# Exploring a minibinder's interface with a cochaperone

The target was cochaperone protein, variant 2, from Salvia divinorum.

Target sequence: MASSDLERKAKEAFIDDHFELAVDLYTEAIALSPTAAELFADRAQANIKLRSFTGVYWLGPAVVNKAVADANKAIELDHSMSKAYLRKGQGRRTPTQMTHRKSRE

Starting binder sequence: SEPKKNMKEVLELIMKYVEELKENPEISEKSRRLAKRVIMILLEEAEIQIYQLGLEEFLEIVEEIKKEASQ

Backbone model:
Amino acid sequence: MASSDLERKAKEAFIDDHFELAVDLYTEAIALSPTAAELFADRAQANIKLRSFTGVYWLGPAVVNKAVADANKAIELDHSMSKAYLRKGQGRRTPTQMTHRKSRE
Amino acid sequence: SEPKKNMKEVLELIMKYVEELKENPEISEKSRRLAKRVIMILLEEAEIQIYQLGLEEFLEIVEEIKKEASQ
């Protein structure tokens, strides 16, 4: 399925308030088109809406962390060398950063 | 209160991310625009919640983050 078809379906799901489905479809679209900046912003918005069901505490640290993760994923995929770096070297940036939060603090 | 503690933590995380982006020279311009877009979405939602919960004391912090994100 082409990334544009997945994006269209994700937008339809978003309009229908099916935010989990929208996030999943955006995720698939991102896998096929990892440098499409709008897809990451759209997924971030869907994740924000997925948590927004009362208006109290819906914007919390978990929502921020998910949105930041989407932004960082776009950066990582745009920097396609991150996958090559992970497989070629022991640059722990790869295992530590890819499989952990930033633990370098 | 829980809402106040929650909003403080949210804004701290957003500001930290803004600072991290500004300090990283390897991020492409396209990726900076993406990240800034996500930041602005988060700040807009934070403002809505601030007004809904009467937490207007945090608006100054929101504006500070917007300013930093614009630089």
């Amino acid at each position: 399925m082409a990334s544009s078809d997945l994006e269209r379906k994700a937008k339809e799901a978003f309009i229908d308030d099916h935010f989990e489905l929208a996030v999943d479809l955006y995720t698939e679209a991102i896998a096929l088109s990892p440098t499409a900046a709008e897809l990451f912003a759209d997924r971030a918005q869907a994740n924000i809406k997925l948590r927004s069901f009362t208006g109290v505490y819906w914007l919390g640290p978990a929502v921020v962390n998910k949105a930041v993760a989407d932004a960082n994923k776009a950066i990582e995929l745009d920097h396609s060398m991150s996958k090559a770096y992970l497989r070629k070297g022991q640059g722990r940036r790869t295992p530590t950063q890819m499989t952990h939060r930033k633990s370098r603090e | 209160s829980e809402p106040k503690k929650n909003m403080k933590e949210v804004l701290e995380l957003i500001m930290k991310y803004v600072e991290e982006l500004k300090e990283n020279p390897e991020i492409s311009e396209k990726s900076r625009r993406l990240a800034k877009r996500v930041i602005m979405i988060l700040l807009e939602e934070a403002e809505i919640q601030i007004y809904q919960l009467g937490l207007e004391e945090f608006l100054e912090i929101v504006e500070e983050i917007k300013k930093e994100a614009s630089q």

All structures and binding effects here were computed, not measured.

## Step 1

Changing the binder's tyrosine 17 to phenylalanine was predicted to be tolerated, without displacing the starting design as the running best. Removing the hydroxyl cost a hydrogen bond to target Asn72, but the ring still lay against target Val68, Ala71 and Asn72 and now reached Ile75. That bond therefore seemed dispensable.

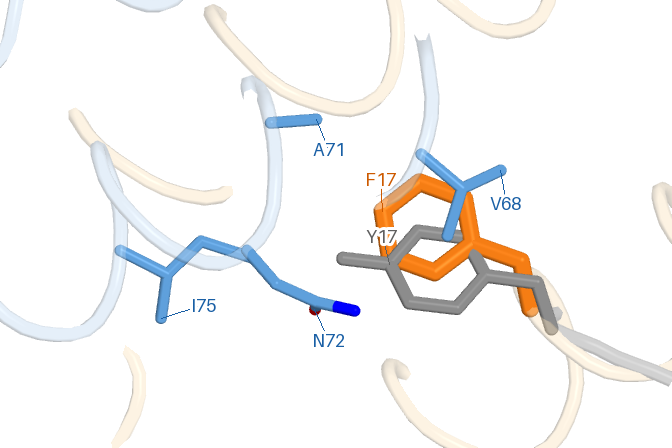
Tyrosine 17 to phenylalanine, with the old side chain gray, the new one orange, and target Val68, Ala71, Asn72 and Ile75 blue. Throughout, dashed lines are the polar contacts of just the one model drawn; some don't hold up in repeat predictions, and the text doesn't count them.

## Step 2

The replacement of glutamine 49 to asparagine was expected to hurt binding and was dropped. Glutamine had only grazed the target loop at Tyr57, Trp58 and Leu59. With the shorter amide, the binder could not be placed reliably, a result those faint contacts did not explain.

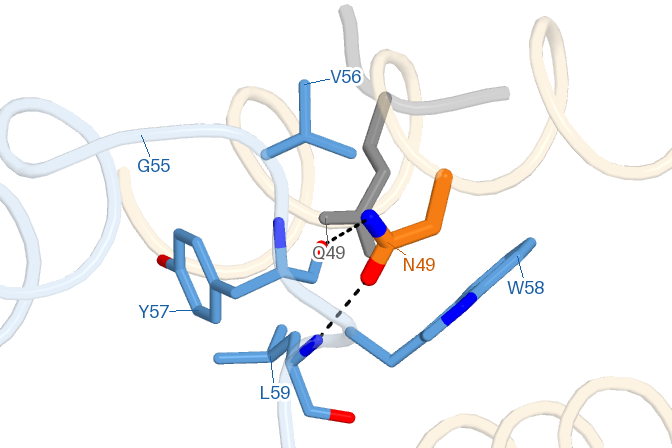
Glutamine 49 to asparagine, beside target Tyr57, Trp58 and Leu59.

## Step 3

Together, glutamate 26 to asparagine, leucine 34 to glutamate and glutamate 45 to tyrosine were disfavored by the calculation. The original residues had, respectively, brushed target His79, rested on Ala37 and leaned against Ile48. No dependable complex emerged. A new charge near target Ala37 or a bulky ring beside Ile48 might have fitted poorly, but neither was tested alone.

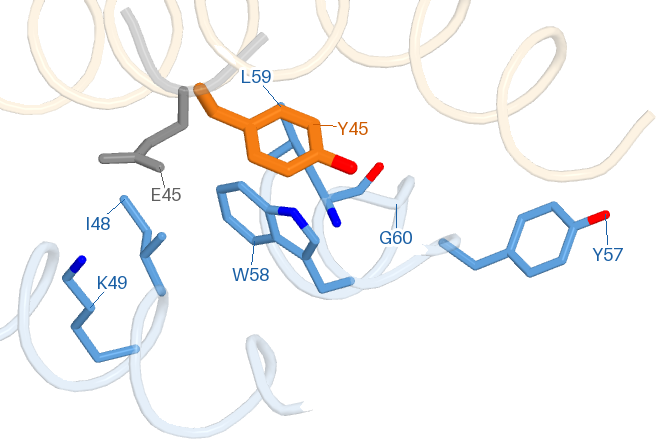
Glutamate 45 to tyrosine, overlaid on the earlier pose near target Ile48, Lys49 and Trp58.

## Step 4

A variant combining leucine 13 to histidine, lysine 30 to glutamate and glutamate 45 to tyrosine was predicted to bind worse. Previously, binder Leu13 had touched target Pro61, Lys30 had hydrogen-bonded to the backbone of target Thr35, and Glu45 had met target Ile48. The new arrangement was uncertain. Sharing Tyr45 with step 3 made that binder residue a suspect, though an unproven one.

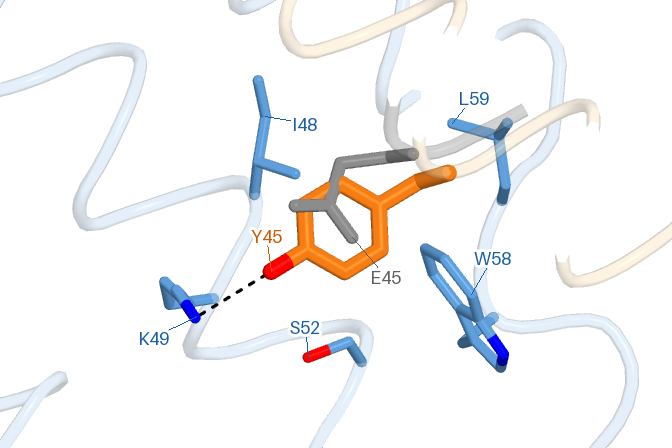
Glutamate 45 to tyrosine, with target Ile48, Lys49 and Ser52.

## Step 5

Leucine 13 to glutamate made little difference to predicted binding, so the running best stood. The side chain gave up its contact with target Pro61 and merely skimmed Val64 and Asn65, while binder Arg37 gained a hydrogen bond to target Gln45. Tolerance of a charge suggested that position 13 was partly exposed to water.

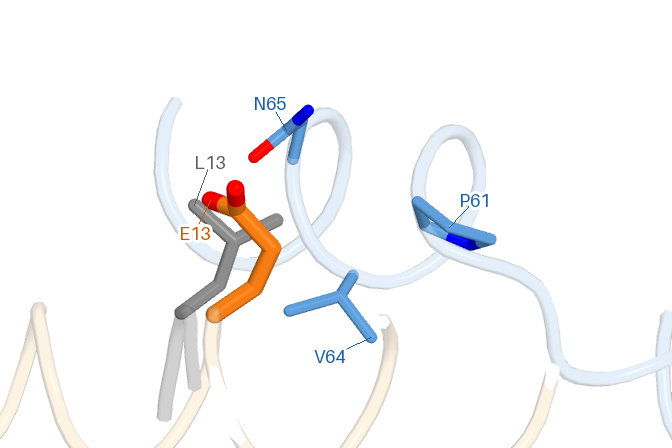
Leucine 13 to glutamate, near target Pro61, Val64 and Asn65.

## Step 6

Glutamine 49 to aspartate was predicted to be advantageous and entered the running best. Where glutamine had hardly engaged the target loop, aspartate sat against Trp58 and hydrogen-bonded to the Leu59 backbone. Binder Leu42 and Gln52 also gained contacts with that loop.

A carboxylate is a good acceptor for a backbone NH. Since the similarly sized asparagine had been disfavored, the benefit probably came from charge rather than shortening alone.

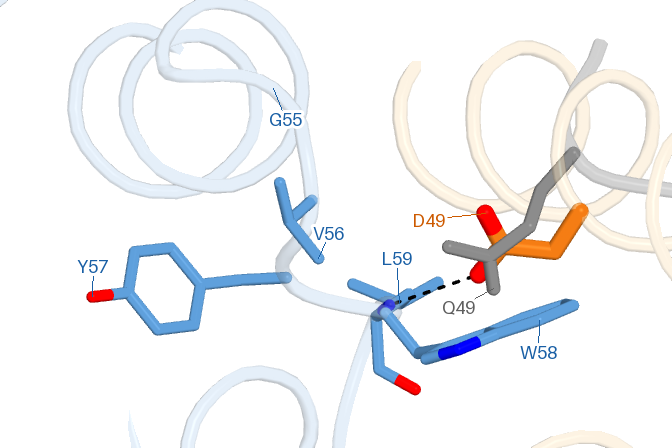
Glutamine 49 to aspartate, beside target Tyr57, Trp58 and Leu59.

## Step 7

Isoleucine 14 to tyrosine, leucine 34 to histidine and leucine 42 to glutamate were jointly predicted to be very damaging. Binder Ile14 had lightly touched target Val64, Leu34 had lain against target Glu38 and Ala41, and Leu42 had nestled among target Ile48, Leu59 and Val64. The variant had no reliable placement. Burying a carboxylate in that last, hydrophobic cluster was one plausible cause.

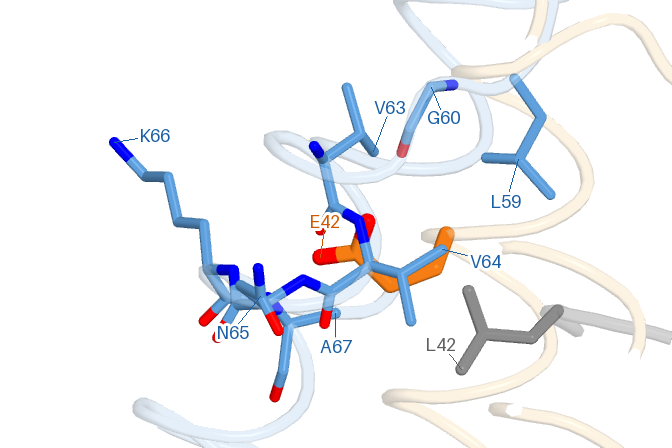
Leucine 42 to glutamate, superimposed on the earlier pose with target Leu59, Val64 and Ala67.

## Step 8

With tyrosine 17 to phenylalanine, lysine 30 to asparagine, serine 31 to glycine and arginine 37 to lysine, the design was predicted to bind far better. All four joined the running best.

Binder Phe17 traded target Asn72 for Ile75. Asn30 hydrogen-bonded to target Asp78, which lysine had scarcely reached, while Gly31 surrendered serine's bond to it. Lys37 kept a salt bridge to target Glu38 but lost the one to Asp42. Elsewhere, binder Glu26, Arg33 and Ala35 gained contacts with target His79, Glu38 and Ile75, respectively.

Glycine may have let the helix settle closer, but no single replacement could be credited, and Phe17 alone had earlier been neutral.

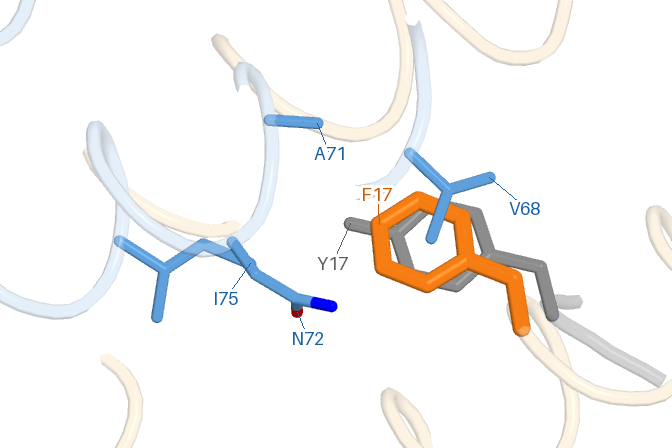
Tyrosine 17 to phenylalanine, with target Val68, Ala71, Asn72 and Ile75.

## Step 9

The calculation was indifferent to leucine 13 to methionine, which was not adopted. Methionine preserved leucine's contacts with target Pro61 and Val64 and extended to Asn65, while binder Glu45 lost a salt bridge to target Arg51. The longer reach brought no clear benefit.

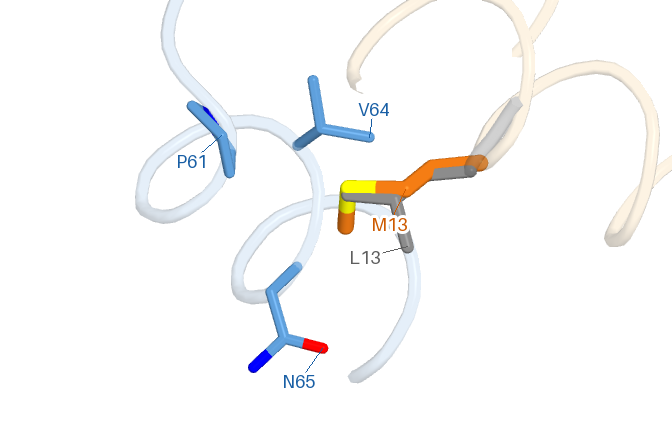
Leucine 13 to methionine, near target Pro61, Val64 and Asn65.

## Step 10

Combining isoleucine 27 to aspartate, asparagine 30 to lysine, valine 38 to leucine and leucine 53 to tryptophan was expected to hurt greatly. Binder Ile27, Asn30 and Leu53 had engaged target Ile75, Asp78 and Trp58, respectively, and Val38 had fitted among target Ala41, Ala44, Ala67 and Ala71. No trustworthy structure resulted. Leucine might have crowded this alanine patch, and aspartate was an unlikely partner for target Ile75.

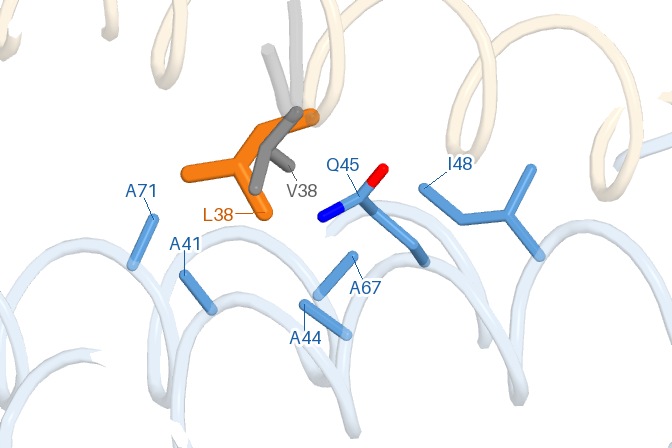
Valine 38 to leucine, overlaid on the earlier pose among target Ala41, Ala44, Ala67 and Ala71.

## Step 11

Asparagine 6 to aspartate, valine 10 to proline, leucine 42 to asparagine and glutamate 45 to arginine were strongly disfavored by the calculation as a set. Binder Asn6 had bonded to the backbone of target Leu59, Val10 and Leu42 had covered target Leu59 and Val64, and Glu45 had paired with target Lys49 and Arg51.

The new contacts could not be established. Proline could have distorted the first helix, asparagine removed hydrophobic surface, and arginine risked repelling the target's positive charges.

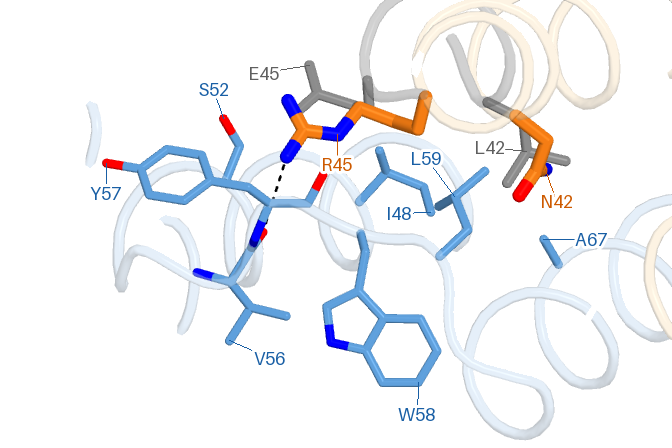
Glutamate 45 to arginine and leucine 42 to asparagine, with target Ile48, Ser52 and Leu59.

## Step 12

The design carrying leucine 21 to valine, aspartate 49 to asparagine and leucine 53 to lysine was predicted to bind far worse. Position 21 stayed at the fringe of target Ile75. Binder Asn49 retained the loop contacts but lacked the salt bridge to target Arg51 that aspartate made in the running best, and Lys53 shifted from target Trp58 to Val56 and Tyr57. Binder Asn6 and Leu42 both lost target Leu59, suggesting a wider loosening around the loop.

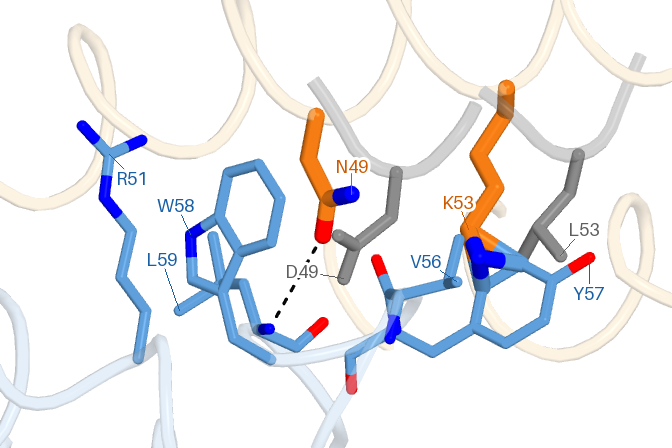
Aspartate 49 to asparagine and leucine 53 to lysine, with target Arg51, Tyr57 and Trp58.

## Step 13

Phenylalanine 17 to leucine, glycine 31 to leucine and alanine 46 to leucine were predicted to be highly damaging together. The binder's ring had covered target Val68, Ala71 and Ile75, whereas Gly31 had just reached target Ile75 and Asp78, and Ala46 had grazed target Leu59. No convincing complex was found. Those small residues may have occupied spaces too tight for leucine, although losing the ring could also have mattered.

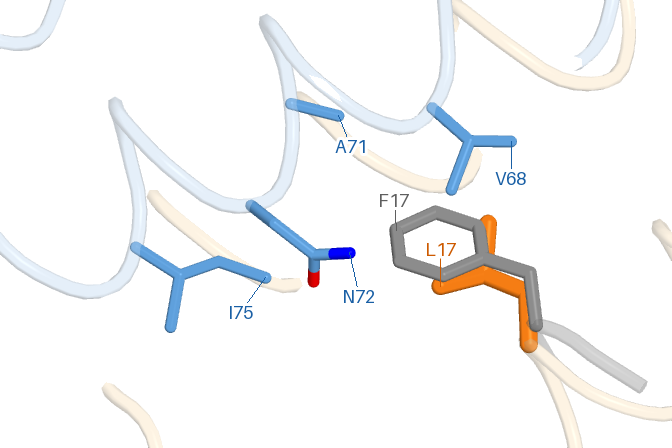
Phenylalanine 17 to leucine, superimposed on the earlier pose beside target Val68, Ala71 and Ile75.

## Step 14

Glutamate 2 to methionine was expected neither to help nor to hurt, and it was not kept. Neither side chain, near the beginning of the binder's first helix, made lasting contact with the target, which probably explained the result.

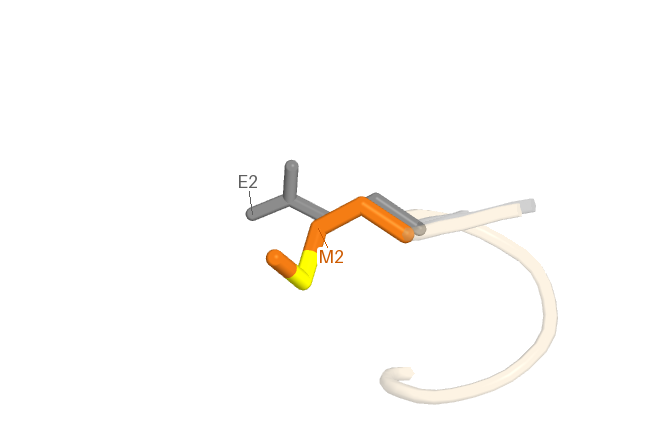
Glutamate 2 to methionine, with no target residue near enough to draw.

## Step 15

Glutamate 26 to tyrosine, lysine 37 to arginine and leucine 53 to valine were predicted to be tolerated, leaving the running best unchanged. Binder Tyr26 lost the backbone hydrogen bond to target His79. Arg37 paired with target Asp42 instead of Glu38 and touched Ala41 instead of Gln45, while Val53 still met target Trp58. Keeping a positive charge and a hydrophobic contact may have sufficed.

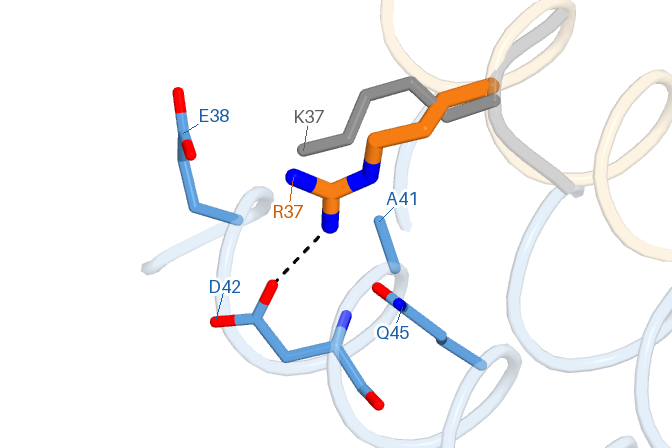
Lysine 37 to arginine, with target Glu38, Ala41, Asp42 and Gln45.

## Step 16

Asparagine 30 to histidine, lysine 37 to arginine and aspartate 49 to asparagine gave a design predicted to bind worse. Yet binder His30 hydrogen-bonded to target Glu38 as well as Asp78, Arg37 added a salt bridge to target Asp42, and Asn49 bonded more extensively to the target loop's backbone.

However, binder positions 45 and 49 lost their salt bridges to target Arg51, as did binder Arg33 with target Glu38. These losses may have outweighed the new bonds.

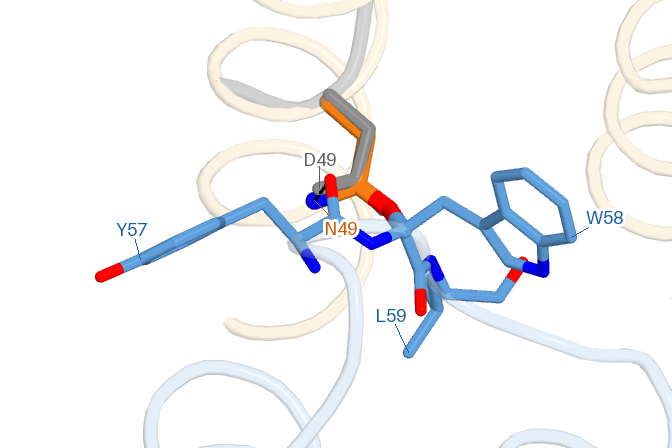
Aspartate 49 to asparagine near target Tyr57, Trp58 and Leu59, with the old binder overlaid on the new pose.

## Step 17

Serine 28 to threonine, isoleucine 41 to alanine and glutamate 64 to lysine were strongly favored by the calculation, and all entered the running best. Binder Thr28 maintained serine's hydrogen bond to target Asp78. Ala41 of the binder largely withdrew from target Gln45 and Ile48, and binder position 64, on the third helix, still made no consistent contact.

Binder Leu42 newly reached target Ala67, perhaps because trimming its neighbor allowed a closer fit. These modest changes did not fully explain so large a gain.

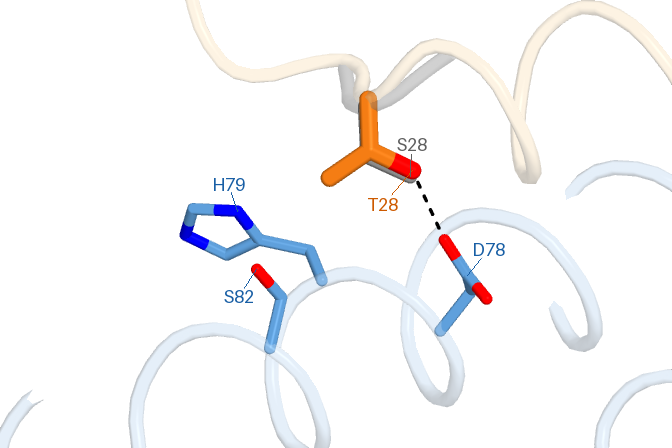
Serine 28 to threonine, with target Asp78, His79 and Ser82.

## Step 18

Introducing asparagine 6 to isoleucine, isoleucine 27 to tryptophan, glycine 31 to arginine and alanine 35 to leucine was expected to hurt severely. Binder Asn6 had bonded to the backbone of target Leu59, Ile27 and Ala35 had touched target Ile75, and the Gly31 backbone had bonded to target Asp78. The variant's position was unresolved. Isoleucine lacked asparagine's polar group, and the other, larger side chains plausibly obstructed a close approach.

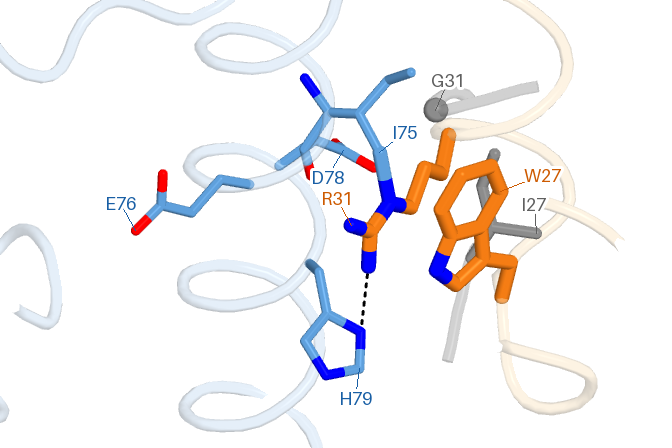
Glycine 31 to arginine and isoleucine 27 to tryptophan, near target Ile75, Asp78 and His79.

## Step 19

Leucine 13 to methionine, leucine 21 to isoleucine and glutamate 26 to aspartate left predicted binding about the same and were not retained. Binder Met13 kept target Pro61 and Val64, Ile21 remained marginal to target Ile75, and Asp26 held target His79 through its backbone, without glutamate's additional hydrogen bond. Binder Val10 and Phe17 lost target Pro61 and Ile75, respectively, at no evident cost.

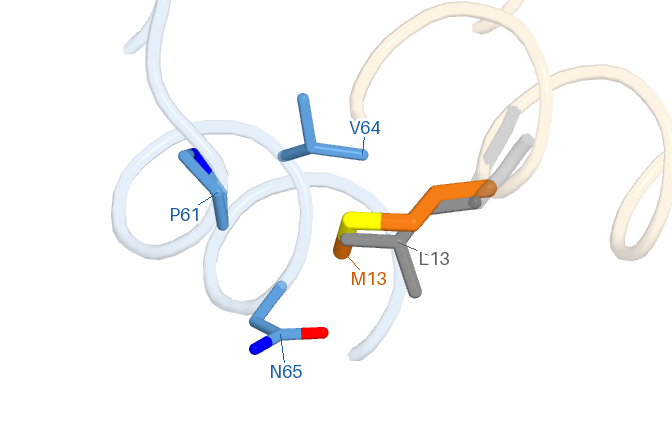
Leucine 13 to methionine, beside target Pro61, Val64 and Asn65.

## What the predictions favored

The overall best design came from step 17, included the replacements from steps 6 and 8, and was predicted to bind far better than the start, with a confidently modelled interface.

Final binder sequence: SEPKKNMKEVLELIMKFVEELKENPEITENGRRLAKKVIMALLEEAEIDIYQLGLEEFLEIVEKIKKEASQ

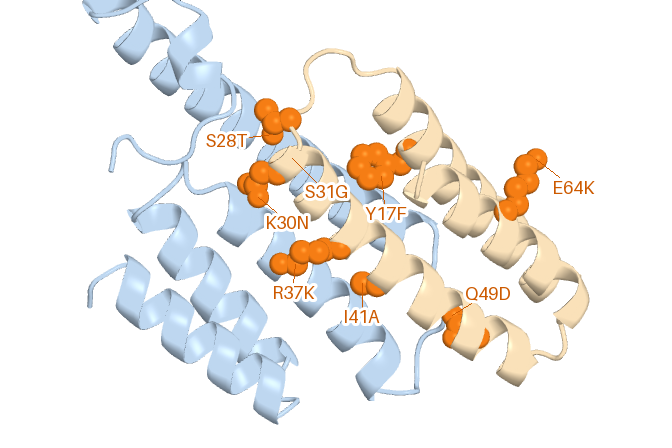
The whole final complex, with the target pale blue, the binder pale orange and side chains differing from the start as orange spheres.

The predictions favored a hydrophobic center: binder Val10 and Leu42 against target Leu59 and Val64, a compact Val38 on the target's alanine patch, and an aromatic ring at 17 alongside Ile27 at target Ile75. The best design also had small residues at binder positions 31, 35 and 41, though these were varied only in groups.

Around that center, the clearest preference was for binder Asp49 at the target's Trp58 and Leu59 loop, supported by binder Asn6 and a hydrophobic residue at 53. Hydrogen-bond donors at 28 and 30 suited target Asp78, positive side chains at 33 and 37 complemented target Glu38 and Asp42, and binder Glu45 paired with target Lys49. Binder positions 2 and 13 were permissive when changed alone.

The calculations argued against asparagine at 49. Less certainly, because the replacements came together, they argued against polar residues at 27 or 42, added bulk at 31, 35 or 38, proline at 10, and tyrosine or arginine at 45.